# Nanobody variants against a NIPSNAP domain-containing protein

The target was a NIPSNAP domain-containing protein from Paraglaciecola, or possibly one domain of it. Its site spanned helices, strands and a loop, and combined a hydrophobic patch with several basic side chains.

Target sequence: MRQLIKTSLLCLSLTLLSNVQADEIKNKVYELRTYHTNEGKLPALQTRFREHTHAIFTRLGMKVIAYWTPTQEPNASNTLIYIIEHDSEEDAKQKWQTFIKDPQWVEAYQASIKDGKLVKSIDVVFMQATDYSPPL

Starting nanobody (VHH) sequence: QLQLVESGGGLVQAGGSMRLSCAASGSISIYEEGWHRQAPGKQRELVAAITDRGTYYDDSVKGRFTISRDNTKNTVYLQMNSLKVEDTAVYYCARGPQYGEVWDYWGQGTQVTVSS

Backbone model:
Amino acid sequence: MRQLIKTSLLCLSLTLLSNVQADEIKNKVYELRTYHTNEGKLPALQTRFREHTHAIFTRLGMKVIAYWTPTQEPNASNTLIYIIEHDSEEDAKQKWQTFIKDPQWVEAYQASIKDGKLVKSIDVVFMQATDYSPPL
Amino acid sequence: QLQLVESGGGLVQAGGSMRLSCAASGSISIYEEGWHRQAPGKQRELVAAITDRGTYYDDSVKGRFTISRDNTKNTVYLQMNSLKVEDTAVYYCARGPQYGEVWDYWGQGTQVTVSS
């Protein structure tokens, strides 16, 4: 009787935590950003993210899931990819508006382009999790 | 609501010149303005951009194209000289916030065709 009760309580707790986590993921919106750099500019772009952009995202509540570069040429030398988790597309719009006006970002951006622009283009896709996605 | 309208496109012989204009309507704030082009079967590419701090040109057009703007007319220009067949594309003007590296507003495009 005692082992059955302990096992049932543990299973119930694990089930409740899993359900809350799955529901939260389904309500989130994810923004996929693919940066295509100008010739030779990927190292400088990565330095800007490493030294400035990521810390600014964190301070402004913009949660980055991860940053990647492709492993195959021709894109391995000119491409940076990351995903931001947002509460909604409206939350994303408001946070981006705050980000582009942030004095630390403006200073980091201006310093990074003194020898020319780093970024050629950015592809943006807003996404939602499917019901079969593992928890992030 | 900001609207962007391109004009000045058309047919031109190789070696010729053409000037594109981009007029904006509605309220504006400080923007980066850019000209982009899309050739058949290719991705759209930034050709030239202008901010309060300077200009940018893609390597394929440096020395041949000049971006400028007239803030009193709320108009951006692209002067294209020494045109090549490879410059054939639909040209779009675009605007975005100066520090965002994205383009929020787009014109509908104007065709530029360079014949040999």

Residues are numbered sequentially along each chain, not by an antibody scheme. At the start, binder CDR3 residues P97, Y99 and V102 lay against target I100, W105, V106, Y109 and I122, while binder Y56 in CDR2 rested on target K117. Salt bridges joined binder E32 to target K117 and binder E101 to target R48. None of these binders was made or assayed, and all structures and binding effects are predictions.

Mutant 1. V102I in CDR3 improved predicted binding and was carried forward. The valine had packed against target I122, whereas the isoleucine made only glancing contact with target I122 and V124. A longer hydrophobic side chain may have suited these nonpolar strand residues, although such light contacts did not clearly explain the gain.

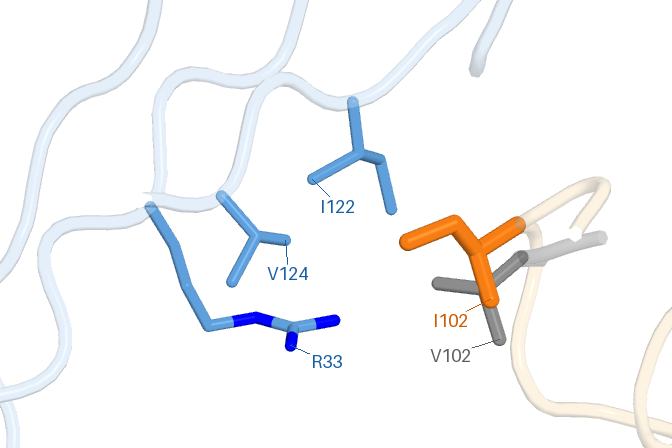
V102I beside target R33, I122 and V124, with the old side chain in gray, the new one in orange and target residues in blue. In every panel, a dashed line is a polar contact in that particular model; only those that persist from model to model count as bonds in the text.

Mutant 2. Y56D in CDR2 left predicted binding essentially unchanged from the best design so far, so tyrosine stayed. Both side chains rested against target K117. The aspartate formed no salt bridge with that lysine despite its opposite charge, and the aromatic ring appeared dispensable.

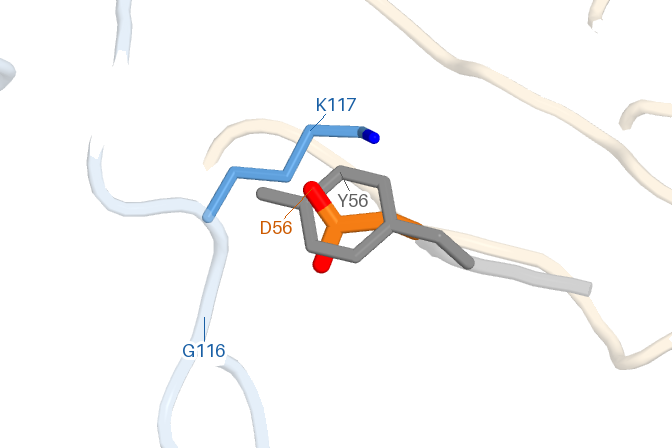
Y56D with target G116 and K117.

Mutant 3. With Q98L in CDR3, computed binding went down sharply, and the change was dropped. The glutamine had only brushed target I100, yet the leucine mutant could not be placed reliably on the target. So faint a contact did not account for the loss.

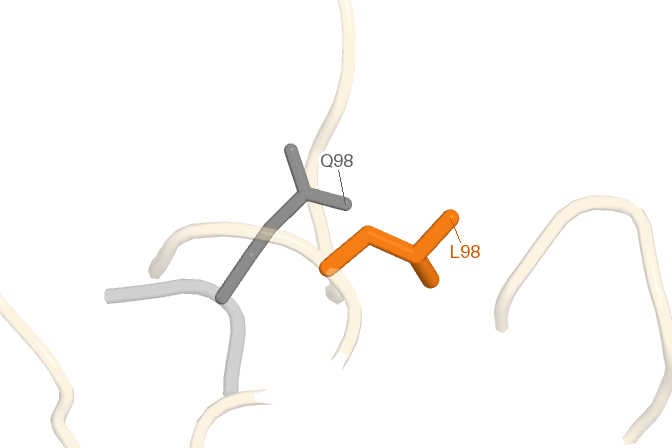
Q98L, with no target residue near enough to be drawn.

Mutant 4. Y99A in CDR3 greatly decreased predicted affinity and was rejected. The tyrosine had lain against target W105, V106 and Y109, with its backbone hydrogen-bonded to W105. Alanine gave no dependable bound model, probably because a methyl group could not cover the hydrophobic helix surface that the ring had occupied.

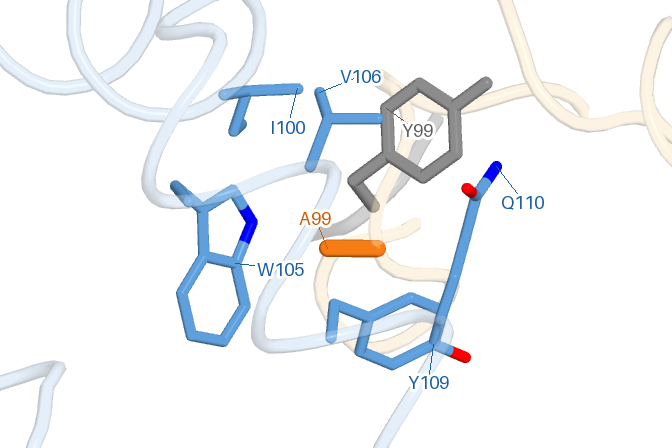
Y99A with target I100, W105, V106, Y109 and Q110.

Mutant 5. A49V in CDR2 was predicted to impair binding severely, and alanine was retained. It had just grazed target K117, and with valine the binding orientation became uncertain. The branched side chain may have crowded its surroundings near that lysine, but the contacts did not establish a cause.

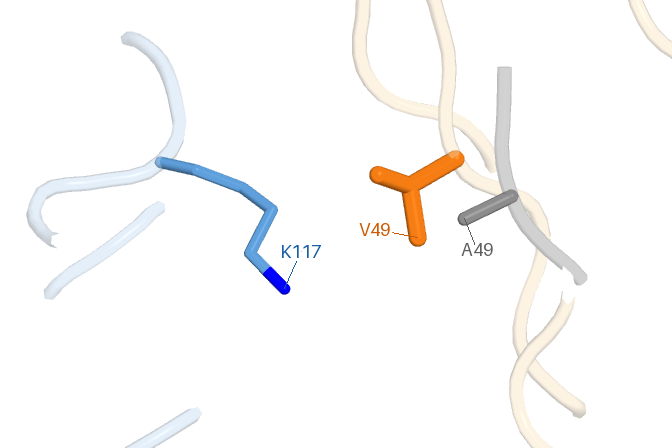
A49V with target K117.

Mutant 6. E33M in CDR1 increased predicted affinity and joined V102I in the best design so far. Neither glutamate nor methionine touched the target consistently, so direct contacts offered no explanation. An indirect effect, such as better packing within the nanobody, was possible.

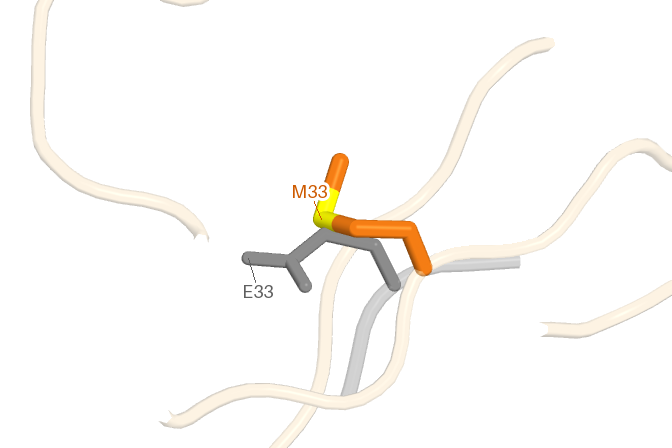
E33M, with no target residue close enough to appear.

Mutant 7. Q98Y strongly reduced predicted binding and was discarded. The glutamine's marginal contact with target I100 gave way to a complex that could not be modelled with confidence. Since leucine had behaved similarly, the polar glutamine may have supported a CDR3 shape that more hydrophobic residues did not.

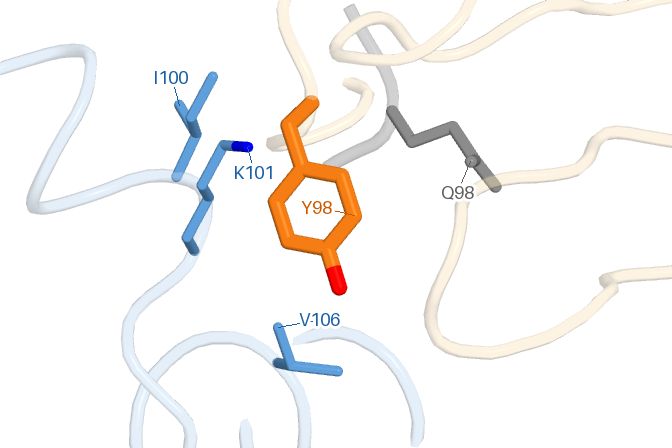
Q98Y with target I100, K101 and V106.

Mutant 8. Y56N and Y99F together raised computed binding, and both were kept. Binder N56 preserved the contact with target K117 and added a hydrogen bond to the backbone of target I113, an interaction well suited to a small amide. Binder F99, like the tyrosine, packed against target V106 and Y109 and hydrogen-bonded through its backbone to W105, suggesting that the hydroxyl was unnecessary. Neither change was tried alone, so the gain belonged to the pair.

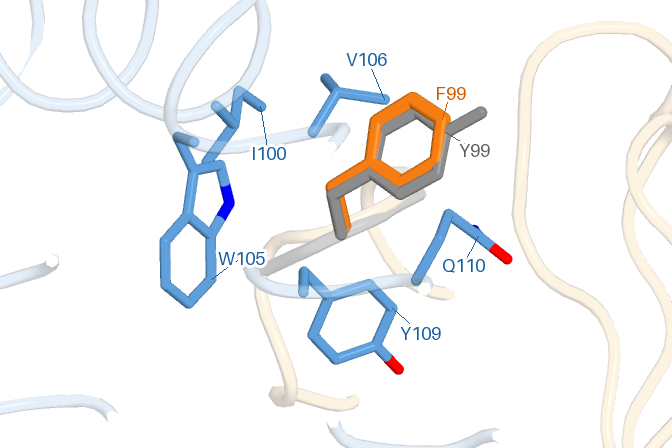
Y99F with target I100, W105, V106, Y109 and Q110.

Mutant 9. F99G was expected to hurt binding badly and was not adopted. Glycine removed the ring that had covered target V106 and Y109, and no reliable bound arrangement emerged. As with alanine, lost hydrophobic packing was a likely cause, perhaps compounded by a more flexible loop.

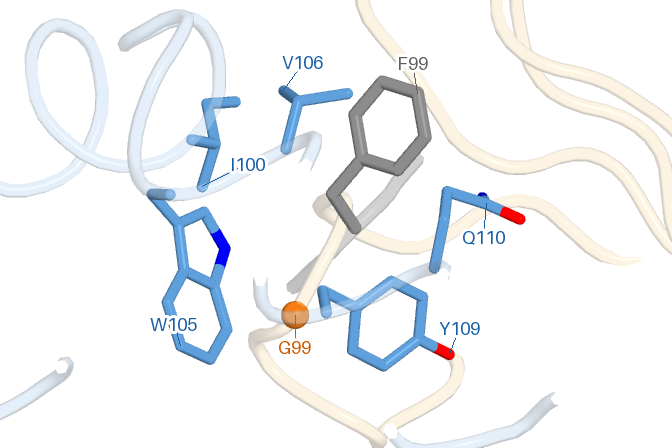
F99G with target I100, W105, V106, Y109 and Q110.

Mutant 10. F99W caused a large drop in predicted affinity, leaving phenylalanine in place. Whereas phenylalanine had fitted against target V106 and Y109, the tryptophan mutant had no well-defined position on the target. Aromatic character alone seemed insufficient, and the indole may have been too bulky.

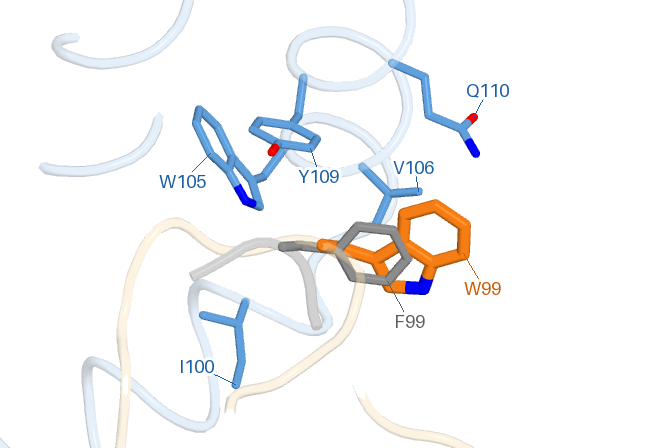
F99W with target I100, W105, V106, Y109 and Q110.

Mutant 11. E101D combined with I102Q reduced predicted binding, and neither was kept. Binder D101 retained the salt bridge to target R48 and the contact with V119, but hydrogen-bonded to target Y109 where the glutamate had packed against it. Binder I102 had by then settled against target I122, whereas Q102 only skimmed target R33, I122 and V124. Elsewhere, binder F99 gained contact with target Q110, and the backbone of binder G100 formed a hydrogen bond to target Y109. These additions apparently did not offset the loss of nonpolar packing, although the effects of the two changes could not be separated.

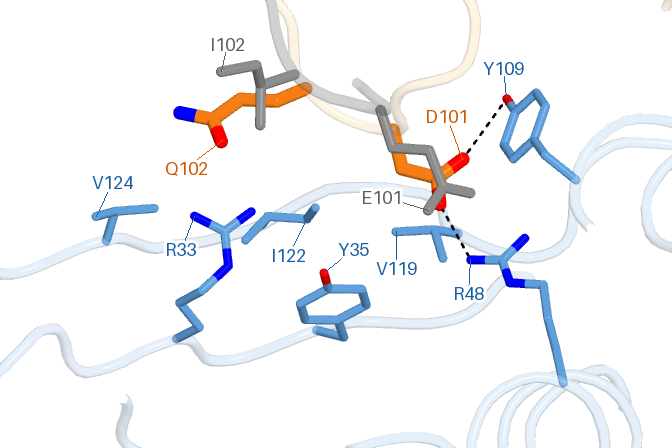
E101D and I102Q with target R33, Y35, R48, Y109, V119, I122 and V124.

Mutant 12. With F99M, computed binding fell steeply, and phenylalanine was again retained. Its packing against target V106 and Y109 and its backbone bond to W105 gave way to an uncertain complex. Methionine is hydrophobic but flexible, which suggested that this surface favored a flat, rigid ring of the appropriate size.

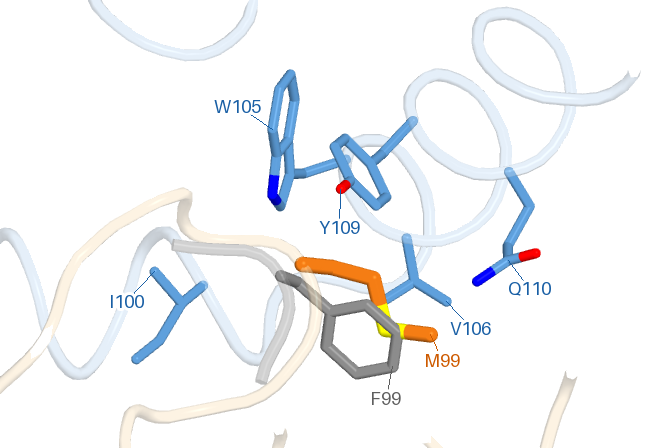
F99M with target I100, W105, V106, Y109 and Q110.

Mutant 13. N56L was predicted to impair binding greatly and was set aside. Leucine still lay against target K117 but could not make the hydrogen bond to the I113 backbone, and binder R53 also lost its contact with target Q110. Tyrosine, aspartate and asparagine had all been tolerated, so the position appeared to need a polar group rather than that particular bond alone.

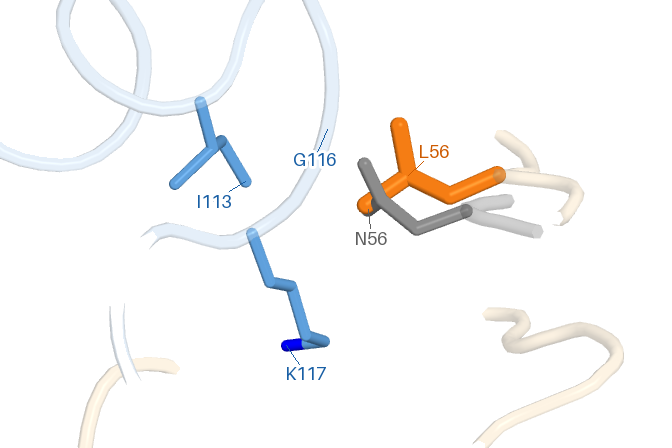
N56L with target I113, G116 and K117.

Mutant 14. G100S in CDR3 improved predicted binding and entered the best design so far. The glycine had lightly touched target I100 and I122, and the serine did the same while also brushing target R33. These slight contacts explained little, but serine may have steadied the loop by restricting its backbone.

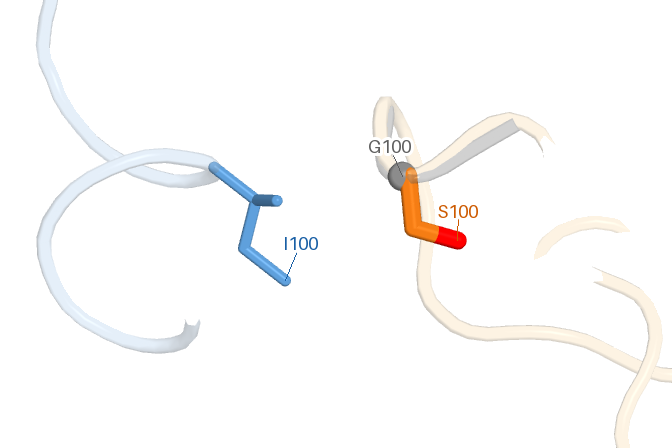
Binder change G100S with target I100.

Mutant 15. After R53K in CDR2, predicted affinity was about the same, and arginine stayed. Lysine packed against target Q110 as arginine had, suggesting that the guanidinium group had no special role.

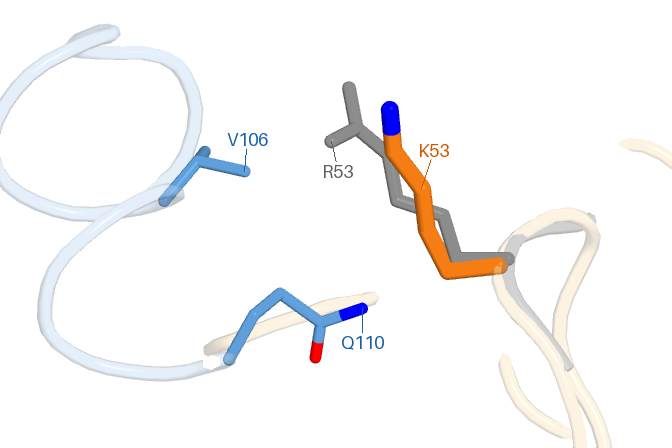
R53K with target V106 and Q110.

Mutant 16. R53L left computed binding effectively unchanged and was not carried forward. Leucine maintained the arginine's contact with target Q110 without a positive charge. That contact therefore probably relied on the aliphatic carbons common to arginine, lysine and leucine.

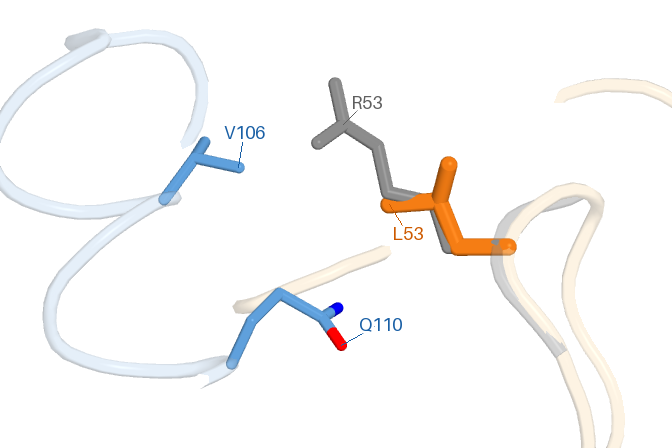
R53L with target V106 and Q110.

The best design overall was mutant 14, which carried E33M, Y56N, Y99F, G100S and V102I. Its predicted binding was far better than that of the start, and its interface was modelled with confidence.

Final sequence: QLQLVESGGGLVQAGGSMRLSCAASGSISIYEMGWHRQAPGKQRELVAAITDRGTNYDDSVKGRFTISRDNTKNTVYLQMNSLKVEDTAVYYCARGPQFSEIWDYWGQGTQVTVSS

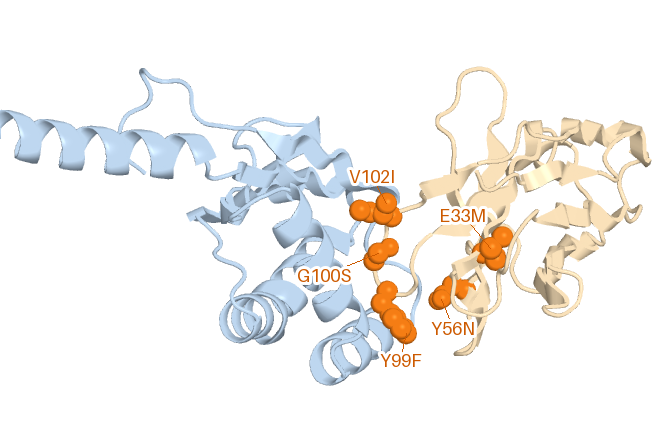
The whole final complex, with the target in pale blue, the binder in pale orange and side chains that differ from the start as orange spheres.

Against this target, the predictions favored a CDR3 that covered the hydrophobic patch, flanked by acidic partners for the basic residues. Binder position 99 called for a six-membered aromatic ring, with the final phenylalanine against target I100, V106 and Y109 and its backbone bonded to W105. Isoleucine was preferred at binder position 102, beside target I122. Binder E101 and E32 formed salt bridges to target R48 and K117, respectively, although neither was varied alone. Binder position 56 favored a side chain with a polar group, and asparagine there reached the target I113 backbone. In the binder framework, Q43 hydrogen-bonded to target K120 and L46 lay against target K117, but their importance was not probed.

The predictions also favored binder M33 and S100, for reasons the contacts left open, and accepted arginine, lysine or leucine at position 53. They disfavored small, flexible or oversized residues at binder position 99, leucine at 56, valine at 49, and E101D paired with I102Q. They likewise disfavored leucine or tyrosine in place of binder Q98, even though that glutamine scarcely reached the target.